Side-chain replacements in a nanobody against a Veillonella single-stranded DNA-binding protein

The surface that the nanobody covers on this Veillonella single-stranded DNA-binding protein consists mainly of strands, with loops at their edges. It mixes aromatic and small aliphatic side chains with basic and acidic ones. Every structure and every effect on binding described here comes from calculation, not experiment.

Target sequence: MISQNEVHLAGWLVNDAVVGYTKDNREVAIFTMVTYRDNDREKKEYHRVVSLRNASEIGILKSGEGVHVWGTLHTRTYTTKNGIEKTVTEIVAHNVTMEM

Starting nanobody (VHH) sequence: QVQLVESGGGLVQPGGSLRLSCAASGSIFRPAISGWYRQAPGKQRELVAHIIGNRGINYADSVKGRFTISRDNAKNTVYLQMNSLKPEDTAVYYCNEEYIEWDLETLDLDGVTTSWGQGTQVTVSS

Predicted complex (target, then binder):
Amino acid sequence: MISQNEVHLAGWLVNDAVVGYTKDNREVAIFTMVTYRDNDREKKEYHRVVSLRNASEIGILKSGEGVHVWGTLHTRTYTTKNGIEKTVTEIVAHNVTMEM
Amino acid sequence: QVQLVESGGGLVQPGGSLRLSCAASGSIFRPAISGWYRQAPGKQRELVAHIIGNRGINYADSVKGRFTISRDNAKNTVYLQMNSLKPEDTAVYYCNEEYIEWDLETLDLDGVTTSWGQGTQVTVSS
């Protein structure tokens, strides 16, 4: 069996996208998006999206814009200021398009 | 720490209009989602409308075409224009705002914080 990891989301940015840098100084665009579980507007699901591709283009996206994201789930661990290790899951996008 | 204050409720005849306002104070960030909920006597609170940024607008089916949600970011105020009001619109209307908190150092999502207003009464009666 060959493993598979693919995420496909359609939703809206809830914050303006930002351009940031990883610990390795790679430029990255980051935004949070919301989707509705079962298309129920009261069941909001928030997703962190990170793109190392086209960061400057993605970085101009604004809160409320509709987007379609294709990517993969990535899990990373980091250490807080208090020395606590945390594990987070994010979507690393290979494609982000605007929905009109 | 964010305080939401609703205004604009009142008594109105069927077919009338009201404009609700919800002003935010104490906030240093724009909300991710702003919305209006309502609760009629003996019923559970229900979503009326919400807006994501200035574009992602959603309405309950019962108010589509009659109510309009909007947001003025310069005034940190969200509005609900209610037209063609019906007796079944009688309720206490609450504004609600959700804020996304990020850890700016790690760029991780810290959480979602929710604020509610105190509510404003809307009564539609002959």
């Amino acid at each position: 069996m060959i493993s598979q990891n693919e995420v496909h989301l359609a939703g809206w940015l809830v914050n303006d996208a930002v351009v940031g840098y990883t610990k390795d100084n790679r430029e990255v665009a980051i935004f949070t998006m919301v989707t509705y579980r079962d298309n129920d507007r009261e069941k909001k699901e928030y997703h962190r999206v990170v793109s190392l591709r086209n960061a400057s283009e993605i970085g101009i996206l604004k809160s409320g814009e509709g987007v379609h994201v294709w990517g993969t789930l990535h899990t990373r661990t980091y250490t807080t200021k208090n020395g606590i290790e945390k594990t987070v899951t994010e979507i690393v996008a290979h494609n982000v398009t605007m929905e009109m | 720490q964010v305080q939401l204050v609703e205004s604009g409720g009142g008594l109105v005849q069927p077919g009338g209009s009201l404009r609700l306002s919800c002003a935010a104070s104490g906030s240093i960030f724009r909300p991710a989602i702003s919305g209006w909920y309502r609760q009629a006597p003996g019923k559970q609170r229900e979503l009326v409308a919400h807006i994501i940024g200035n574009r992602g607008i959603n309405y309950a089916d019962s108010v589509k075409g009659r109510f309009t949600i909007s947001r003025d970011n310069a005034k940190n105020t969200v509005y609900l224009q209610m037209n063609s009001l019906k007796p079944e619109d009688t309720a206490v209307y609450y504004c609600n705002e959700e804020y996304i908190e990020w850890d700016l150092e790690t760029l991780d999502l810290d959480g979602v914080t929710t604020s509610w207003g105190q509510g404003t009464q809307v009564t539609v009666s002959s």

Residues are numbered sequentially along each chain, not by an antibody scheme. Each round alters the baseline, meaning the best design so far. The first baseline is the starting nanobody, which the model cannot place on the target with confidence.

Round 1. The replacements E98Y and V112Y put tyrosines into CDR3, at positions with no known contacts as yet. The variant underperforms in silico and is dropped. Its placement is also uncertain, so no contact explains the decline.

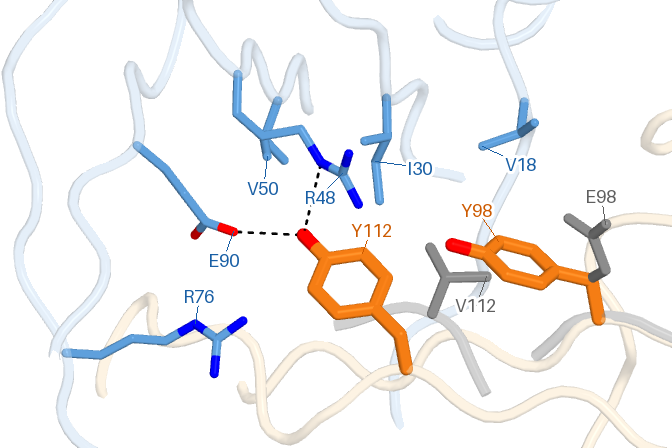
E98Y and V112Y near target V18, R48 and R76, with the old binder laid onto the new pose (old side chains gray, new ones orange, target residues blue). Here and below, any dashes link polar atoms that lie close in one sampled model; the text goes by what most predictions agree on, which may be fewer bonds.

Round 2. E98K reverses the charge at one of the same CDR3 positions. By the model, this variant is less likely to bind, and E98 stays. The pose is still unresolved, leaving no structural explanation.

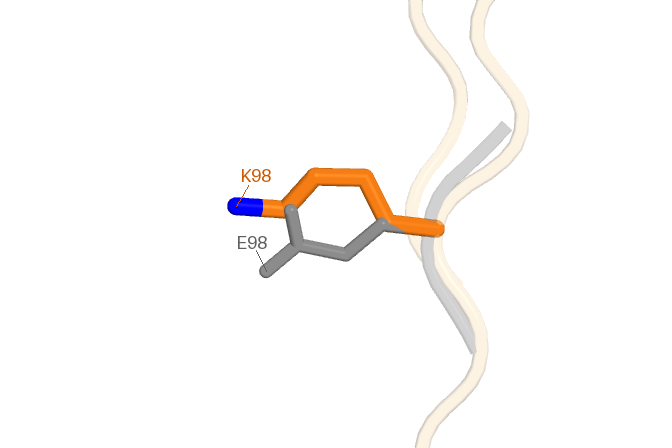
E98K, with the old binder laid onto the new pose and no target residue near enough to draw.

Round 3. G56Q adds a side chain to a CDR2 glycine whose surroundings are so far undefined. Predicted affinity is far higher, and the variant becomes the baseline. The nanobody now has a credible pose, in which Q56 hydrogen-bonds to target W12 and rests against both W12 and G64. An amide that offers a polar partner and some packing surface probably helps this design settle beside the tryptophan.

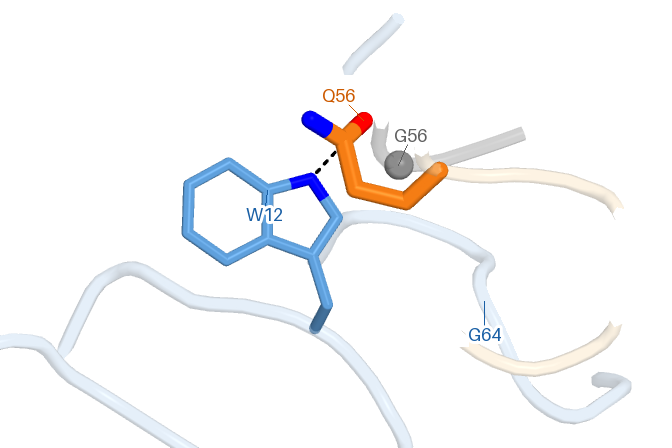
G56Q with target W12 and G64.

Round 4. H50E changes a CDR2 histidine that lies against target Y36 and hydrogen-bonds to it, while D110E lengthens a CDR3 aspartate paired with target K86. The modelled interaction gets stronger, and both replacements are carried forward. E50 keeps the hydrogen bond and adds a salt bridge to target R41, and E110 still pairs with K86. In the binder framework, Y37, R45 and N96 gain polar contacts with target R41, E42 and K44, respectively, although binder L47 leaves E42 and binder A32 leaves target V14. Better polar pairing around the R41 loop may account for the gain, but neither replacement is tested alone.

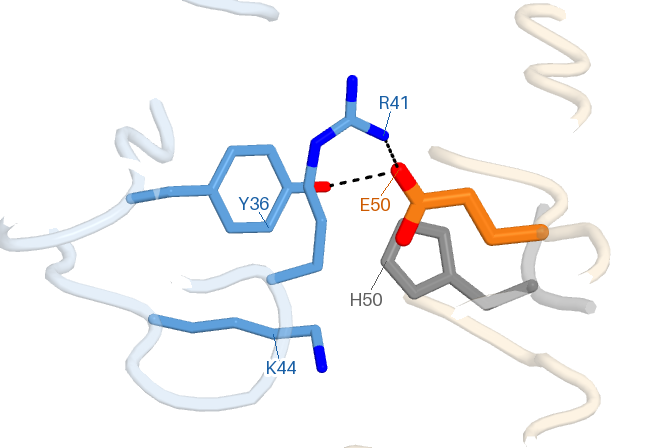
H50E with target Y36, R41 and K44.

Round 5. I52V and R55Y both fall in CDR2. I52 leans on target W12, and R55 runs along target K62 to E65, hydrogen-bonding to the S63 backbone. The pair comes out behind in the prediction and is discarded. V52 still reaches W12, but Y55 only grazes S63 and G64, and binder W102 and L107 lose some packing. A rigid ring may follow this stretch less well than a flexible arginine, though the smaller valine could share the blame.

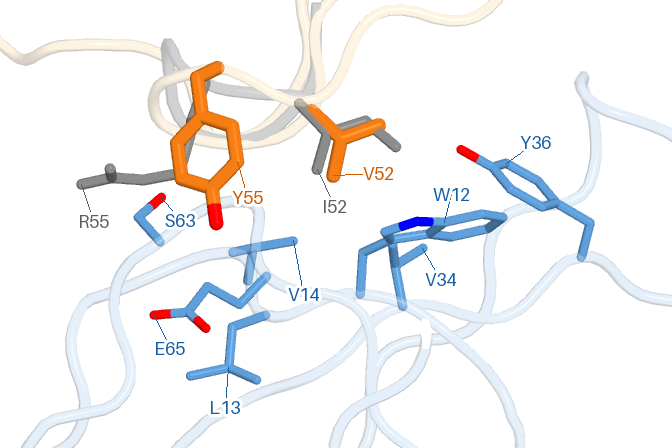
I52V and R55Y with target residues including W12, V14, S63 and E65.

Round 6. I52Q, made alone, puts a polar amide in place of the isoleucine that contacts target W12. Predicted affinity is far lower, so I52 remains. The model can no longer position the nanobody reliably, which suggests that the pose depends on a hydrophobic side chain against the tryptophan.

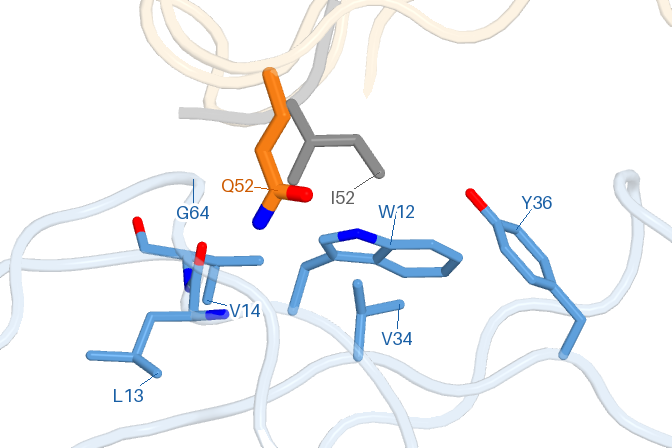
I52Q near target W12, V14 and V34, with the variant laid onto the earlier design's pose.

Round 7. L107I and D108E are conservative CDR3 replacements. L107 touches target V18 and I30, with a backbone hydrogen bond to R48. D108 forms salt bridges with target R48 and R76, hydrogen-bonds to and lies against Y78, and sits near the like charge of E90. The prediction is essentially unchanged, and the baseline stands. I107 loses I30, and E108 gives up the Y78 hydrogen bond but escapes E90. The remaining contacts persist, so the small changes may cancel or simply matter little.

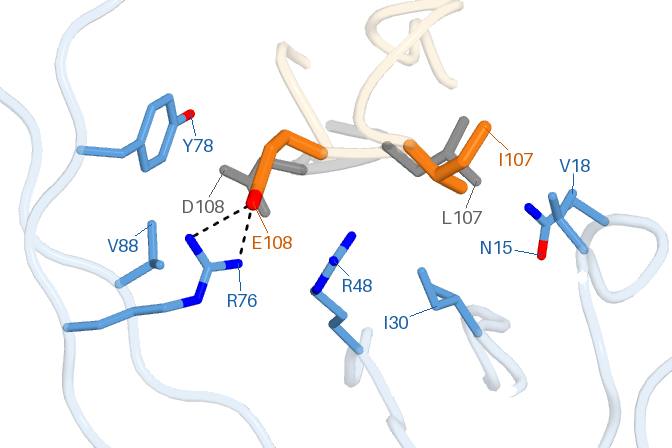
L107I and D108E with target residues including V18, I30, R48, R76 and Y78.

Round 8. V112I enlarges a CDR3 valine that sits against target Y46. The variant performs about equally in silico and is not kept. I112 meets the same ring, while binder E110 loses its salt bridge to target K86. The extra carbon appears to find nothing new to cover.

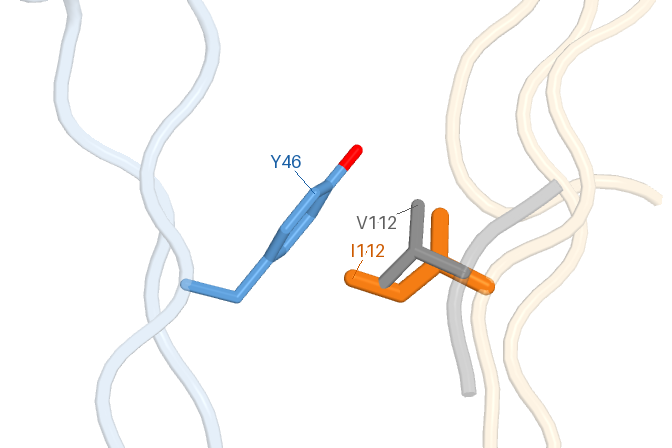
V112I with target Y46.

Round 9. N58D places a negative charge on a CDR2 residue that only brushes target W12 and R41. The design is more likely to bind, by the model, and becomes the baseline. D58 forms a salt bridge with R41. Binder E50 now also pairs with target K44, and binder I52 extends to target V14 and G64, while binder N96 and W102 lose touch with K44 and V14, respectively. Since the side chain hardly changes shape, charge complementarity with this basic patch is the likely cause.

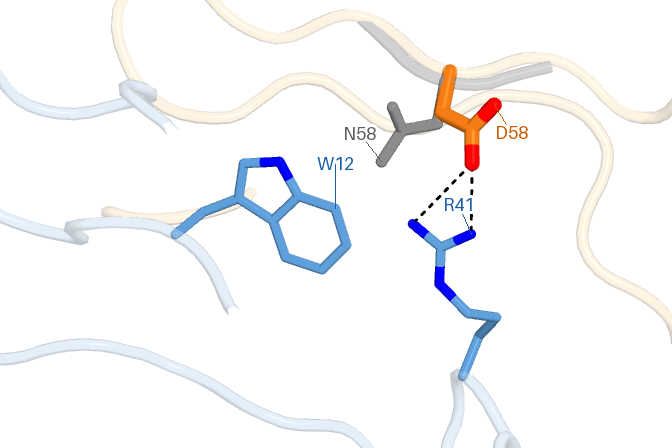
N58D with target W12 and R41.

Round 10. Q56G removes the CDR2 side chain lying on target W12 and G64. It comes with W102Y in CDR3, where the tryptophan covers target N15 and T32 and hydrogen-bonds to T32. Predicted affinity holds roughly level, and neither replacement is adopted. G56 scarcely reaches G64, and Y102 keeps the packing without the hydrogen bond. The pose survives without Q56, perhaps because the acidic residues added since round 3 now support it, although Y102 could be masking a loss.

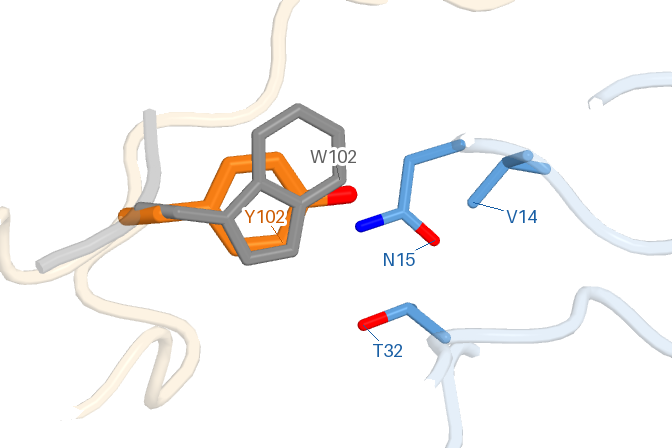
W102Y with target V14, N15 and T32.

Round 11. I33R and L109Q exchange hydrophobic residues for polar ones. I33, in CDR1, nestles among target V14, V34 and K44, and L109, in CDR3, rests on target Y46. The modelled interaction gets much weaker, and the variant is set aside. No dependable pose remains. An arginine among valines and beside a lysine is a plausible cause, but the loss of the leucine may contribute as well.

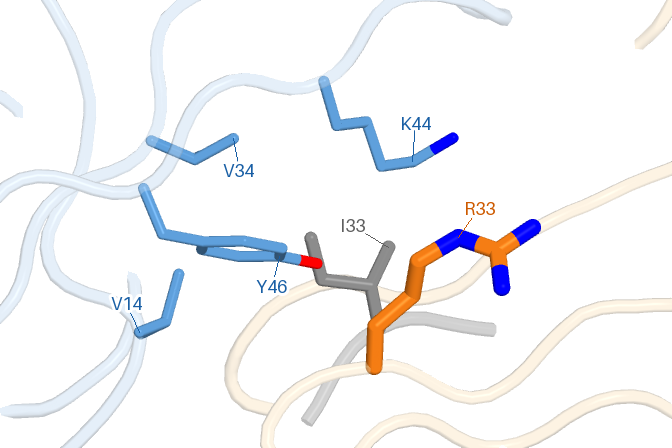
I33R with target V14, V34, K44 and Y46.

Round 12. R30E reverses the charge of a CDR1 residue with no consistent target contact, and W102Y again replaces the tryptophan on target N15 and T32. This variant outperforms the baseline in silico and takes its place. E30 also lacks a stable partner, and Y102 packs as before without the T32 hydrogen bond, so the contacts do not explain the gain. A more negative binder may suit the site's basic residues, or Y102 may bring a benefit that Q56G offset in round 10.

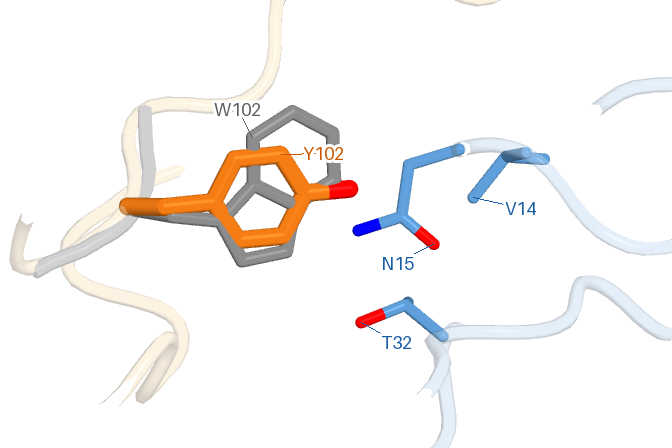
W102Y with target V14, N15 and T32.

Round 13. G53L introduces bulk at a CDR2 glycine that lightly touches target S63. Predicted affinity is lower, and the glycine is retained. L53 and binder R55 now press against S63, but R55 loses target G64 and binder E50 no longer lies against target Y36. The leucine seems to nudge CDR2 out of a better fit.

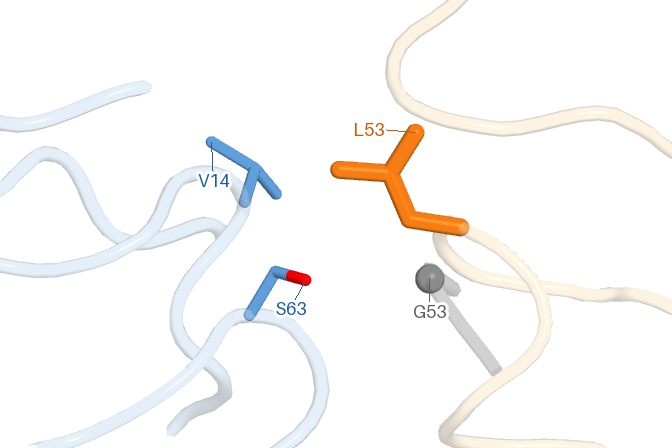
G53L with target V14 and S63.

Round 14. L107W puts a large aromatic ring at the CDR3 position touching target V18. The design is about as likely to bind as before, by the model, so L107 stays. W107 also contacts V18, and its backbone hydrogen-bonds to target R48. The position appears to have room for varied hydrophobic side chains without rewarding size.

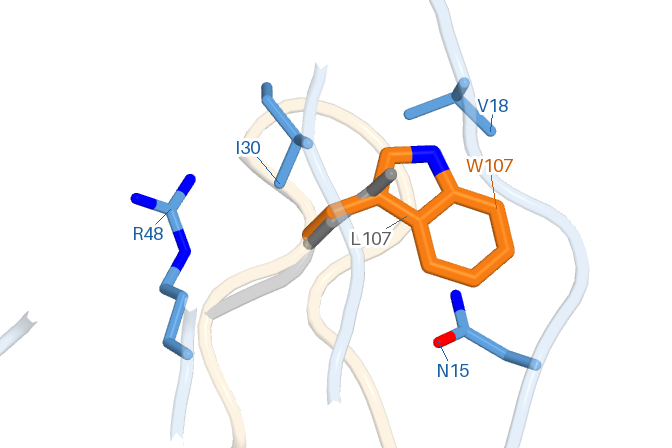
L107W with target N15, V18, I30 and R48.

Round 15. D108Y removes the CDR3 carboxylate that pairs with target R48 and R76, touches Y78 and lies close to E90. It comes out even in the prediction and is not carried forward. Y108 lies against target R48, Y78 and V88. New packing and relief from the repulsion of E90 may compensate for the lost salt bridges.

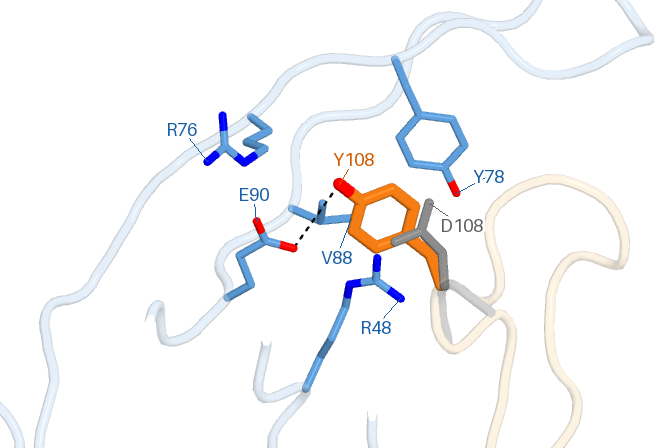
D108Y with target R48, R76, Y78, V88 and E90.

Round 16. E50H and Q56A alter CDR2, where E50 contacts target Y36 and pairs with R41 and K44, and Q56 engages target W12 and G64. The modelled interaction is about as strong as before, and the baseline is unchanged. H50 keeps the Y36 contacts without the salt bridges, and A56 has no lasting partner. Binder I33 loses target V14, V34 and K44, while binder A32, I52 and I57 pick up target V14, S63 and W12, respectively. The interface apparently shifts enough to absorb the losses.

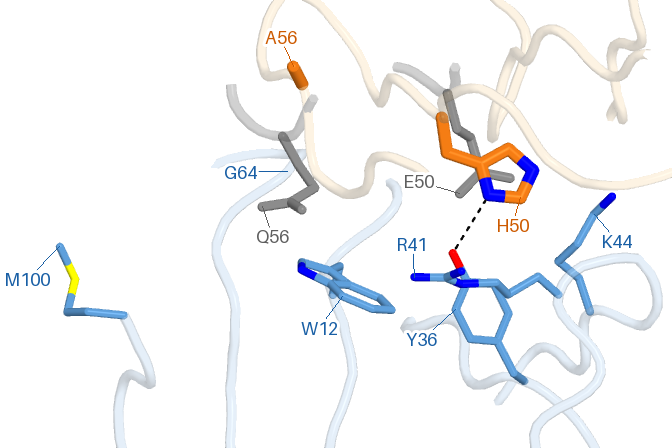
E50H and Q56A with target residues including W12, Y36, R41, K44 and G64.

Round 17. D58T removes the CDR2 charge paired with target R41, and I100G removes a CDR3 side chain spanning target V14 and Y46. The variant falls far behind in the prediction and is rejected. T58 and binder Y37 rest against R41, but the salt bridge from position 58 is gone, and G100 makes no consistent contact. Lost charge pairing, lost hydrophobic cover and a more flexible CDR3 could all contribute, and this round cannot separate them.

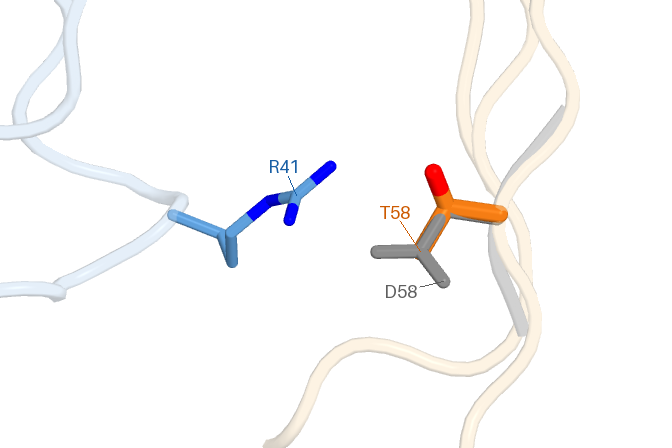
D58T with target R41.

The best design overall is the baseline from round 12, carrying R30E, H50E, G56Q, N58D, W102Y and D110E. Its predicted affinity is far higher than that of the starting nanobody, and its interface is modelled with confidence.

Final nanobody sequence: QVQLVESGGGLVQPGGSLRLSCAASGSIFEPAISGWYRQAPGKQRELVAEIIGNRQIDYADSVKGRFTISRDNAKNTVYLQMNSLKPEDTAVYYCNEEYIEYDLETLDLEGVTTSWGQGTQVTVSS

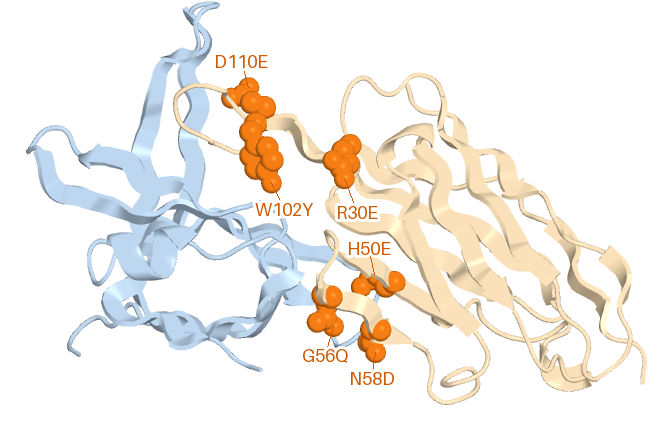
The whole final complex, with the target pale blue, the binder pale orange and side chains that differ from the start shown as orange spheres.

The predictions favor a binder that covers target W12, V14, V34 and Y46 with aliphatic side chains and meets target R41 and K44 with acidic ones. The clearest single-replacement evidence supports a hydrophobic residue at binder position 52 and aspartate at 58. Binder I33, I100 and L109, along with R55 against the target's K62 to E65 stretch, also look worth preserving, although each is changed only alongside another residue. Glutamine at 56 helps establish the pose, but both it and E50 can later be exchanged in combination with little predicted effect.

Binder CDR3 is more tolerant where it meets target V18, R48 and Y78: position 107 accepts different hydrophobic side chains, and 108 accepts an acid or a tyrosine. Position 112, on target Y46, takes valine or isoleucine. The predictions argue against polar side chains on the hydrophobic patch, bulk at binder position 53 and, on evidence from the unplaced starting design only, lysine at binder position 98.